# Side-chain changes in a minibinder for a YolD-like protein

The starting design is a helical minibinder of 88 residues, modelled against a helical surface of a YolD-like protein from Paenibacillus.

Target sequence: MRETAEELALVKKHTIYPFLMSTVENDKKKIAGSNVKMKSVYLQYLDNLQAKISLDMYQCKKNLKDNKIIIIEQTKSDLGLIVKYSNKEYKHKMDLHWSKVKVDVTLLLTDYMKVDITELI

Starting binder: GFRARLRGLKAKREEMRRAFRVVKAAHARGDDAGELAFNKRAVAFNFELIAYKIAVEASGLPEDEKEELKRAVDEIKAEIFRQLRYLL

The two are predicted to dock like this:
């Protein structure tokens, strides 16, 4: 493989984080408009998660820079995402179907929430 | 009480503003040397803001006073997240 598995994992994580953050923000809006009894506790929990996600997003961006990985282009389609990136001498393409994006967002979110769903799969 | 604690949080907001100005100027020059430390401070401060809101909600204060105090903290939180987004 011309790229390392570590480089691909960084690019994928970088790509997924904005979708995770957007998902949490949208859910916060729905909870804020709801009549659930413990609304304030749920919103404060999600606020704390967003702060942690923000720090990890920054660290991921720095890791890309430290490894000299440059995101060239990200294109959305009805089927998914195409991400073009380079590492020093070589250009690469990552292609993610929307169903894979949803799975990756779910796995990241459950990791932040400290809920292990691997035993249920 | 709660108003004195809010004044302390507002003082920390000013400390964060001063720190942010330094990292923002460095960021414009392509120098990220202080950004990770700032991010960690911002996350820790956000946790303090959350703890304050929980204490206000659990208190015996009148509901209109609770809403006033929570709103003031929410404004601080919004600023912290704007600072974090700028560095992304």
């Amino acid at each position: 493989m011309r790229e390392t598995a570590e480089e691909l994992a960084l690019v994928k994580k970088h790509t997924i984080y904005p979708f995770l953050m957007s998902t949490v923000e949208n859910d916060k809006k729905k909870i804020a408009g709801s009549n659930v009894k413990m609304k304030s506790v749920y919103l404060q929990y999600l606020d704390n998660l967003q702060a942690k996600i923000s720090l990890d997003m920054y660290q991921c961006k720095k890791n890309l820079k430290d490894n000299k990985i440059i995101i060239i282009e990200q294109t959305k389609s009805d089927l998914g995402l195409i991400v073009k990136y380079s590492n020093k001498e070589y250009k690469h393409k990552m292609d993610l179907h929307w169903s894979k994006v949803k799975v990756d967002v779910t796995l990241l979110l459950t990791d932040y929430m400290k809920v292990d769903i691997t035993e249920l799969i | 009480g709660f108003r004195a604690r809010l004044r302390g949080l507002k003082a920390k907001r000013e400390e964060m503003r001063r720190a942010f100005r330094v990292v923002k100027a460095a960021h414009a020059r392509g120098d990220d040397a202080g950004e990770l430390a700032f991010n960690k401070r911002a996350v820790a401060f956000n946790f303090e803001l959350i703890a304050y809101k929980i204490a206000v909600e659990a208190s015996g204060l009148p509901e209109d006073e609770k809403e006033e105090l929570k709103r003031a903290v929410d404004e601080i939180k919004a600023e912290i997240f704007r600072q974090l987004r700028y560095l992304l």

Every structure and effect on binding here is a computed estimate, and none has been measured.

The binder's second helix supplies most of the interface, running from Glu35, beside the target's Tyr58, to Lys53, beside the target's Gln44. The third helix adds Lys77 and Phe81, and loops contribute Asp32 and Leu88. Each variant is made from, and compared with, the best design so far, called the baseline. Residues belong to the binder unless assigned to the target.

## Leucine in place of Val43

How does leucine in place of Val43 change affinity for the target?

It is predicted to lower it. Valine, on the second helix, nestles against the target's Ala51 and Leu55. The longer leucine may crowd that spot, but the variant cannot be placed reliably enough to tell. Valine stays.

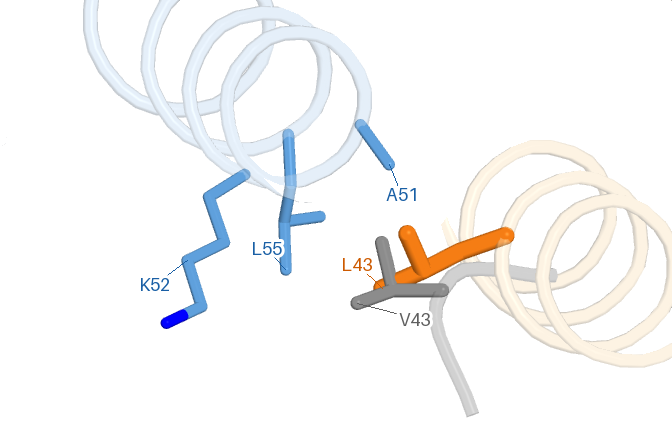
Leucine (orange) in place of Val43 (gray), with the target's Ala51, Lys52 and Leu55 in blue. Dashes in these pictures mark polar contacts in a single prediction; the description keeps to bonds found in a majority of the models.

## Serine in place of Glu35

With serine in place of Glu35, does the binder become less sticky?

Yes, it is expected to. Glutamate lies against the target's Tyr58 and hydrogen-bonds to it. Serine may be too short to do likewise, though no dependable model of the complex emerges. The baseline stands.

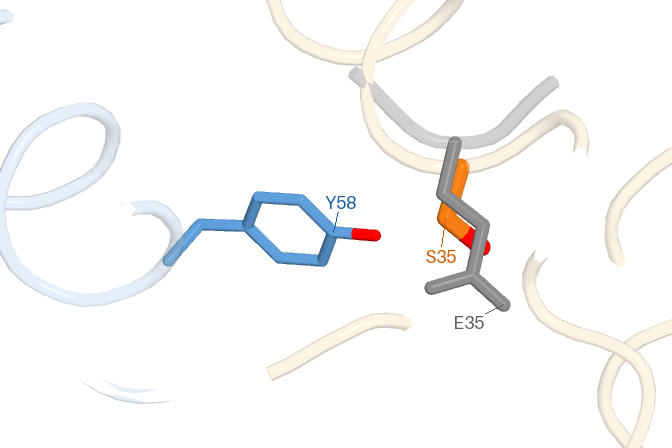
Serine in place of Glu35, with the target's Tyr58.

## Arginine in place of Glu35

Does arginine in place of Glu35 improve affinity?

No, predicted affinity drops, and glutamate is kept. Arginine has ample reach, but it reverses the charge and cannot accept a hydrogen bond from the target's Tyr58. That explanation is tentative, since the binder's placement is again uncertain.

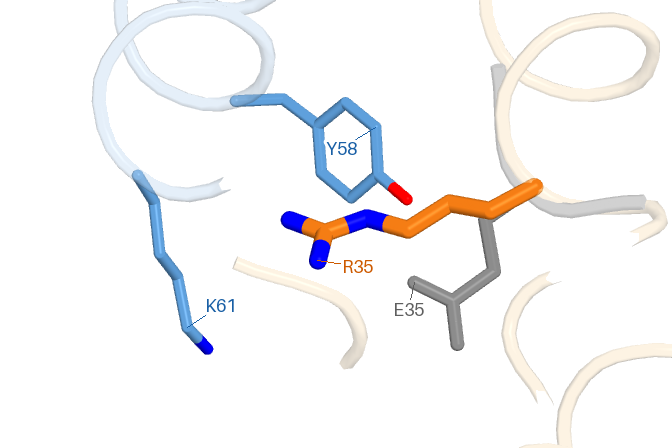
Arginine in place of Glu35, laid onto the baseline's pose, with the target's Tyr58 and Lys61.

## Methionine in place of Asn39

Is the variant with methionine in place of Asn39 going to bind worse?

No, it is predicted to bind far better, and it becomes the baseline. Both side chains reach from the second helix to the target's Leu55 and Tyr58, but flexible, nonpolar methionine probably suits that greasy patch better than a polar amide does. Elsewhere, Ile54 now meets the target's Gln44, and Leu88 the target's Ser54.

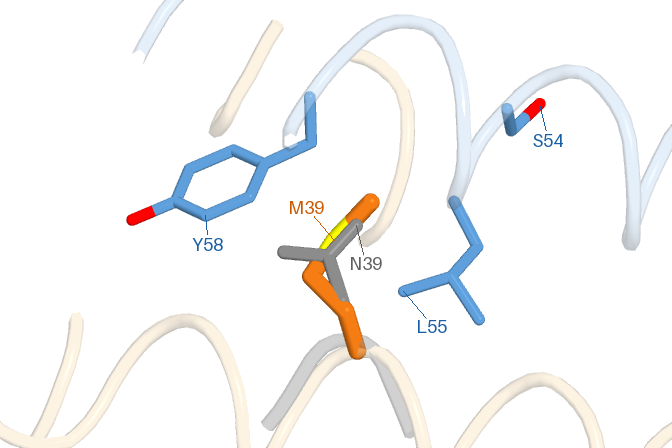
Methionine in place of Asn39, with the target's Ser54, Leu55 and Tyr58.

## Leucine in place of Ile54, methionine in place of Leu84

What do leucine in place of Ile54 and methionine in place of Leu84 do to recognition of the target?

Modelled recognition improves, and both are carried forward. On the second helix, Leu54 keeps contact with the target's Gln44 and adds its Val41. On the third, Met84 rests on the target's Ala51, whereas leucine only grazed its Ser54. That serine gains Met39 as a neighbour and loses Leu88. A closer fit at either position could explain the gain.

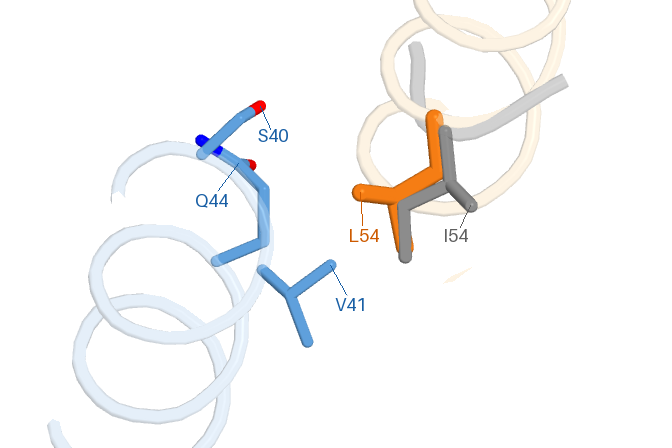
Leucine in place of Ile54, with the target's Ser40, Val41 and Gln44.

## Glutamate in place of Lys77, leucine in place of Met84

Is the variant with glutamate in place of Lys77 and leucine in place of Met84 a poorer binder than the baseline?

Yes, it is computed to be far poorer, and neither change is kept. Lysine forms a salt bridge with the target's Asp47 and a hydrogen bond to its Gln44. Glutamate loses both and sets a negative charge beside the aspartate. Repulsion is the likely cause, although the return to leucine, which trades the target's Ala51 for its Ser54, may contribute.

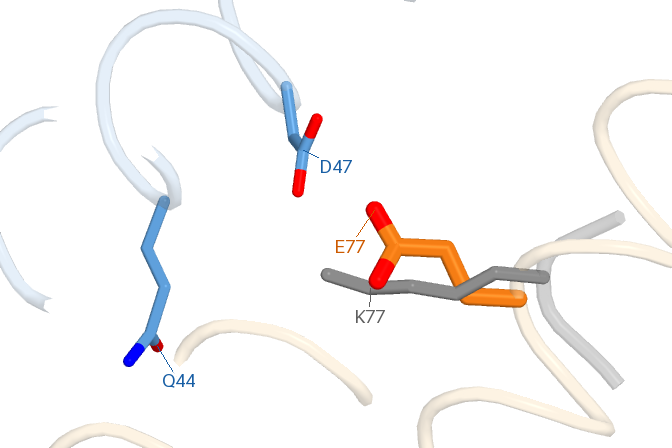
Glutamate in place of Lys77, with the target's Gln44 and Asp47.

## Glutamate in place of Phe47, serine in place of Ile50

How do glutamate in place of Phe47 and serine in place of Ile50 change affinity?

They are predicted to raise it, and both second-helix changes join the baseline. Isoleucine sits against the target's polar Gln44, Asp47 and Asn48, while serine hydrogen-bonds to that glutamine and asparagine. Asn46 also gains a hydrogen bond to the target's Asn48. Position 47 only skims the target before and after. A better polar match seems to help, though the two changes cannot be separated.

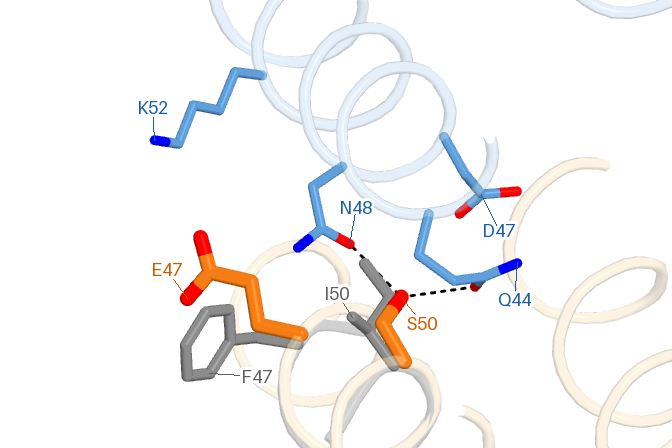
Serine in place of Ile50 and glutamate in place of Phe47, with the target's Gln44, Asp47, Asn48 and Lys52.

## Asparagine in place of Ser50, glutamine in place of Phe81

With asparagine in place of Ser50 and glutamine in place of Phe81, does the binder lose stickiness?

No, it is modelled as about equally sticky, so the baseline stays. Asn50 keeps the hydrogen bond to the target's Asn48 and exchanges the one to its Gln44 for one to its Asp47. Gln81 also bonds to that aspartate, perhaps offsetting the ring's lost contact with the target's Asp47, Gln50 and Ala51.

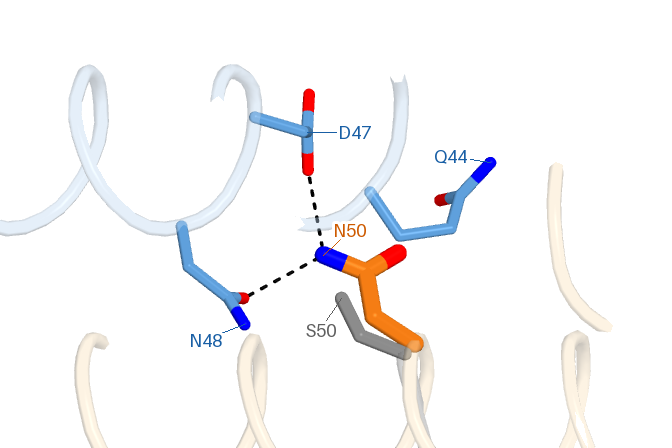
Asparagine in place of Ser50, with the target's Gln44, Asp47 and Asn48.

## Lysine in place of Arg71

Does lysine in place of Arg71 improve affinity?

No, predicted affinity is steady, and arginine remains. The change preserves the charge at a third-helix position where neither side chain makes lasting contact with the target.

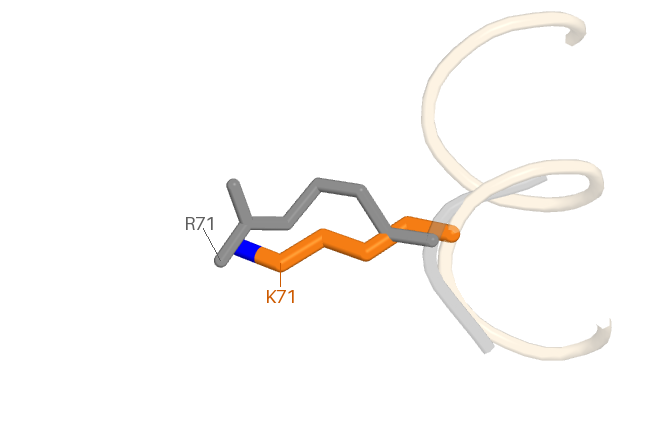
Lysine in place of Arg71, with no target residue near enough to be drawn.

## Glutamine in place of Leu36, asparagine in place of Leu54

Will glutamine in place of Leu36 and asparagine in place of Leu54 weaken binding?

No, binding is expected to be about equal, and neither is adopted. On the second helix, Leu36 leans on the target's Tyr58 and Gln59, which glutamine only brushes. Asn54 stays against the target's Val41 and Gln44 and turns a simple contact with its Ser40 into a hydrogen bond.

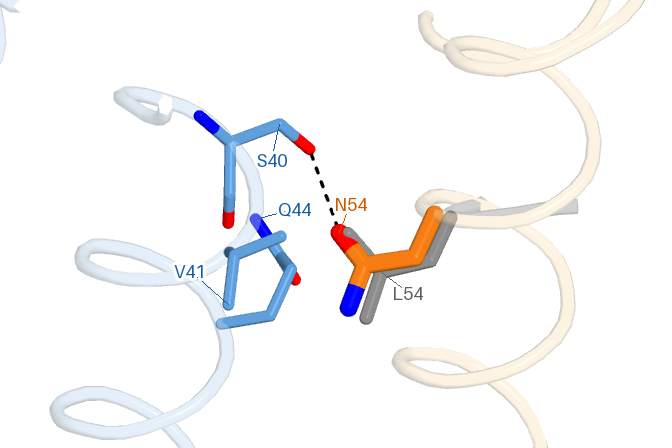
Asparagine in place of Leu54, with the target's Ser40, Val41 and Gln44.

## Aspartate in place of Glu35, asparagine in place of Lys77

How is recognition affected by aspartate in place of Glu35 and asparagine in place of Lys77?

Predicted recognition suffers badly, and both are dropped. Aspartate retains glutamate's contact and hydrogen bond with the target's Tyr58. The short, neutral Asn77 loses the salt bridge to the target's Asp47 and the hydrogen bond to its Gln44. This points to the missing lysine, even though Lys53 now pairs with the target's Asp47, but a cost from Asp35 cannot be excluded.

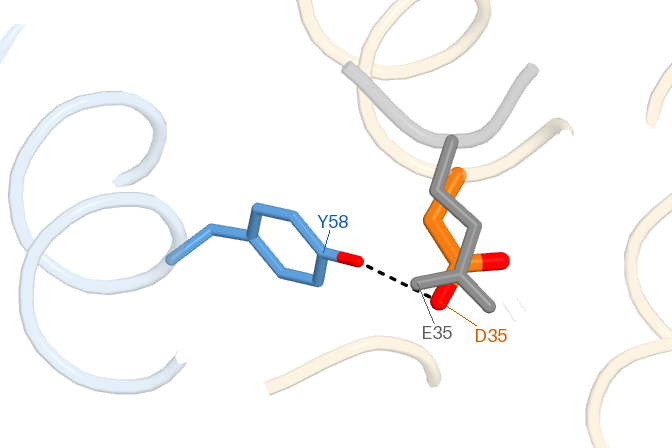
Aspartate in place of Glu35, with the target's Tyr58.

## Asparagine in place of Leu54

Does the variant with only asparagine in place of Leu54 bind worse than the baseline?

No, it is computed to be equivalent, and leucine stays. Asparagine again hydrogen-bonds to the target's Ser40 while keeping leucine's other neighbours, and Asn46 loses its bond to the target's Asp47. Since the outcome is similar with or without Gln36, that earlier change also appears to cost little.

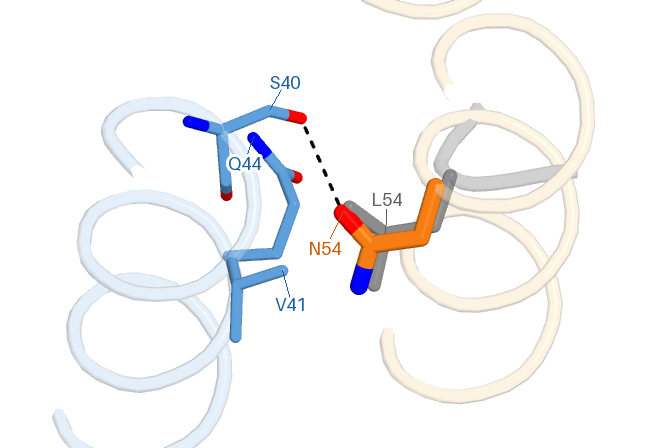
Asparagine in place of Leu54, with the target's Ser40, Val41 and Gln44.

## Tyrosine in place of Asn46, arginine in place of Lys53

How do tyrosine in place of Asn46 and arginine in place of Lys53 change affinity?

They are predicted to leave it about the same, and neither second-helix change is kept. Tyrosine gives up hydrogen bonds to the target's Asp47 and Asn48 but lies across both, which may compensate. Arginine meets the target's Gln44 as lysine does.

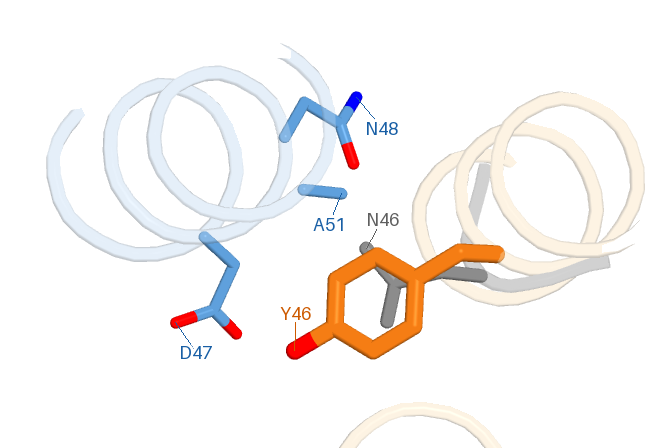
Tyrosine in place of Asn46, with the target's Asp47, Asn48 and Ala51.

## Isoleucine in place of Glu57, histidine in place of Phe81

Is the binder less sticky with isoleucine in place of Glu57 and histidine in place of Phe81?

No, its modelled grip is much the same, so the baseline holds. Position 57, on the second helix, hardly reaches the target's Ser40 either way. Histidine keeps a ring against the target's Asp47 and Ala51, losing contact with its Gln50 but adding a hydrogen bond to the aspartate, apparently an even trade.

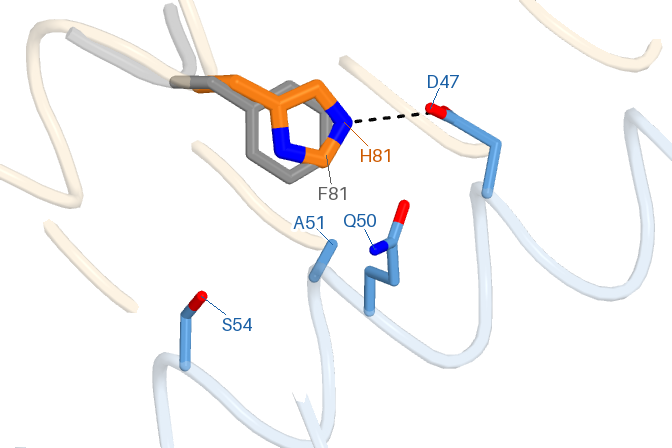
Histidine in place of Phe81, with the target's Asp47, Gln50, Ala51 and Ser54.

## Histidine in place of Lys53, threonine in place of Glu57

Do histidine in place of Lys53 and threonine in place of Glu57 improve affinity?

No, computed affinity holds steady, and neither is carried forward. His53 still meets the target's Gln44, and Thr57 remains on the fringe. Asn46 and Ser50 lose hydrogen bonds to the target's Asp47 and Gln44 respectively, while Asp32 gains a salt bridge with its Lys65. The contacts do not settle why these shifts even out.

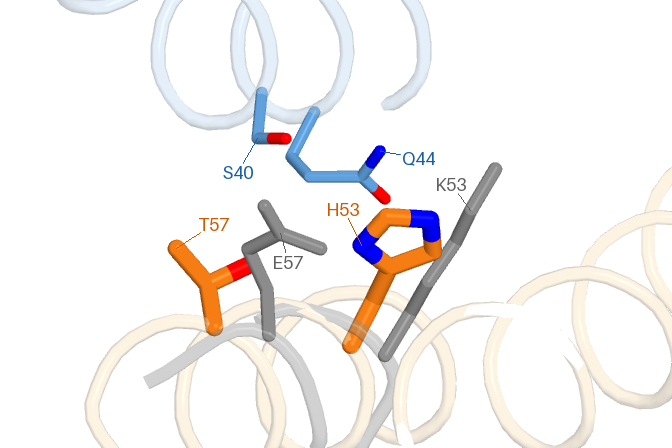
Histidine in place of Lys53 and threonine in place of Glu57, with the target's Ser40 and Gln44.

## Isoleucine in place of Leu36, proline in place of Glu57

Is the variant with isoleucine in place of Leu36 and proline in place of Glu57 going to bind worse?

No, it is predicted to bind about equally, leaving the baseline as it is. Isoleucine keeps contact with the target's Tyr58 and Gln59 and adds its Leu55, while proline loses glutamate's faint touch on its Ser40. Proline often disrupts helices, but no net penalty appears here.

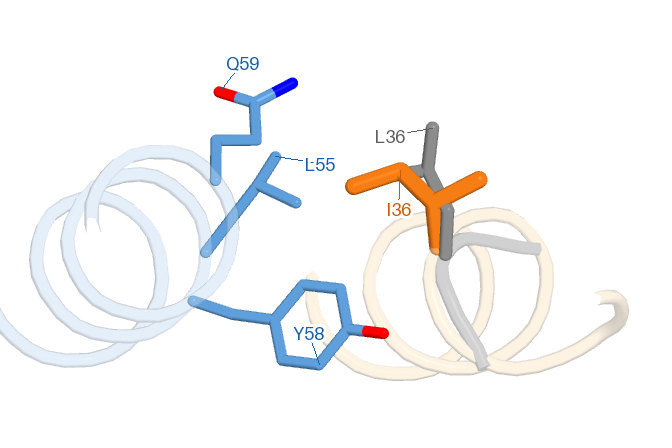
Isoleucine in place of Leu36, with the target's Leu55, Tyr58 and Gln59.

## Threonine in place of Asn46, phenylalanine in place of Met84

What happens to recognition with threonine in place of Asn46 and phenylalanine in place of Met84?

It looks essentially the same in the prediction, and neither is adopted. Threonine stays against the target's Ala51 but lacks asparagine's hydrogen bonds, again suggesting that they are dispensable. Phenylalanine covers the target's Ala51 and Ser54, as methionine does in this baseline.

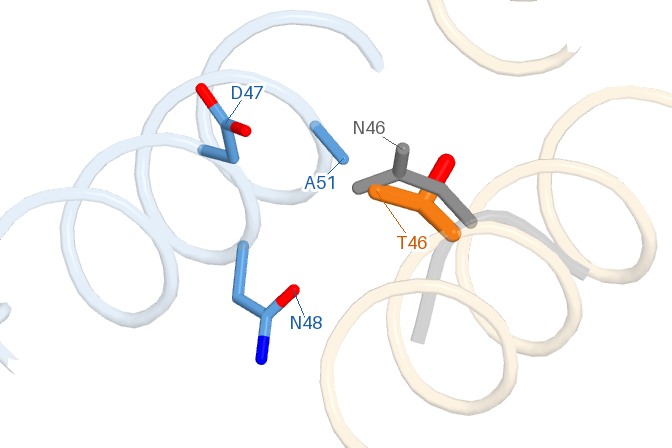
Threonine in place of Asn46, with the target's Asp47, Asn48 and Ala51.

## Glutamine in place of Asp32, histidine in place of Ser50

Is the variant with glutamine in place of Asp32 and histidine in place of Ser50 worse at binding than the baseline?

Yes, it is predicted to be far worse, and both are set aside. Gln32 exchanges a salt bridge with the target's Lys62 for a hydrogen bond to its Lys65. His50 loses serine's hydrogen bonds to the target's Gln44 and Asn48, and nearby Leu54 loses contact with the target's Ser40 and Val41. The ring may hold the helices apart, though the lost charge could matter as much.

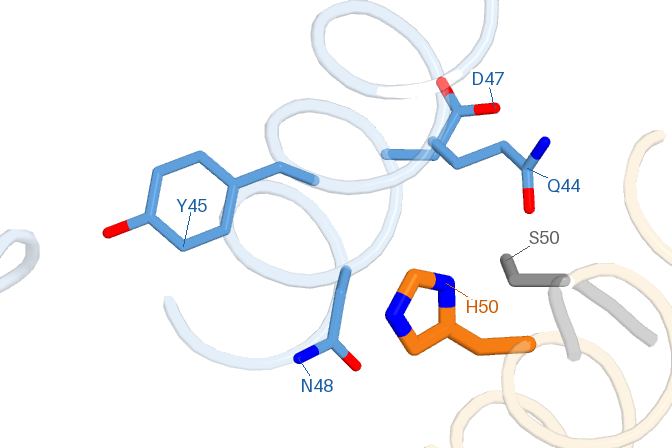
Histidine in place of Ser50, with the target's Gln44, Tyr45, Asp47 and Asn48.

## The best design and what the target wants

The best design carries Met39, Glu47, Ser50, Leu54 and Met84. It is predicted to bind far better than the start, and its interface is modelled with confidence.

Final binder: GFRARLRGLKAKREEMRRAFRVVKAAHARGDDAGELAFMKRAVAFNEELSAYKLAVEASGLPEDEKEELKRAVDEIKAEIFRQMRYLL

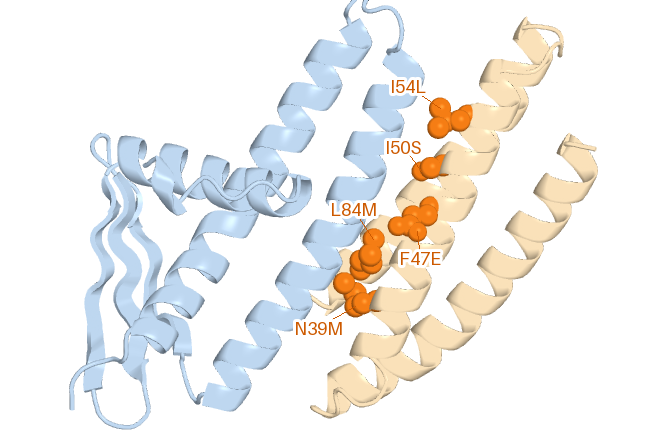
The final complex, with the target in pale blue, the binder in pale orange and the side chains that differ from the start as orange spheres.

The predictions favor nonpolar side chains around the target's Ala51, Leu55 and Tyr58. Methionine at binder position 39 is the clearest case, being the only improvement traced to a single change. Compact valine suits position 43, and methionine or phenylalanine appears to serve at 84. Alongside this patch, Glu35 supplies a hydrogen bond to the target's Tyr58.

Around the target's Gln44, Asp47 and Asn48, they favor polar partners: a positive lysine at binder position 77 and a small hydrogen-bonding residue, serine or asparagine, at 50. Asp32, opposite the target's Lys62, also seems worth keeping. These preferences rest on paired changes and are less certain. Binder positions 36, 46, 53, 54, 57, 71 and 81 appear more forgiving.

The predictions argue against leucine at binder position 43, serine or arginine at 35, and asparagine at 39. The largest predicted losses come in variants that replace Lys77, or that combine a bulky ring at 50 with loss of the negative charge at 32.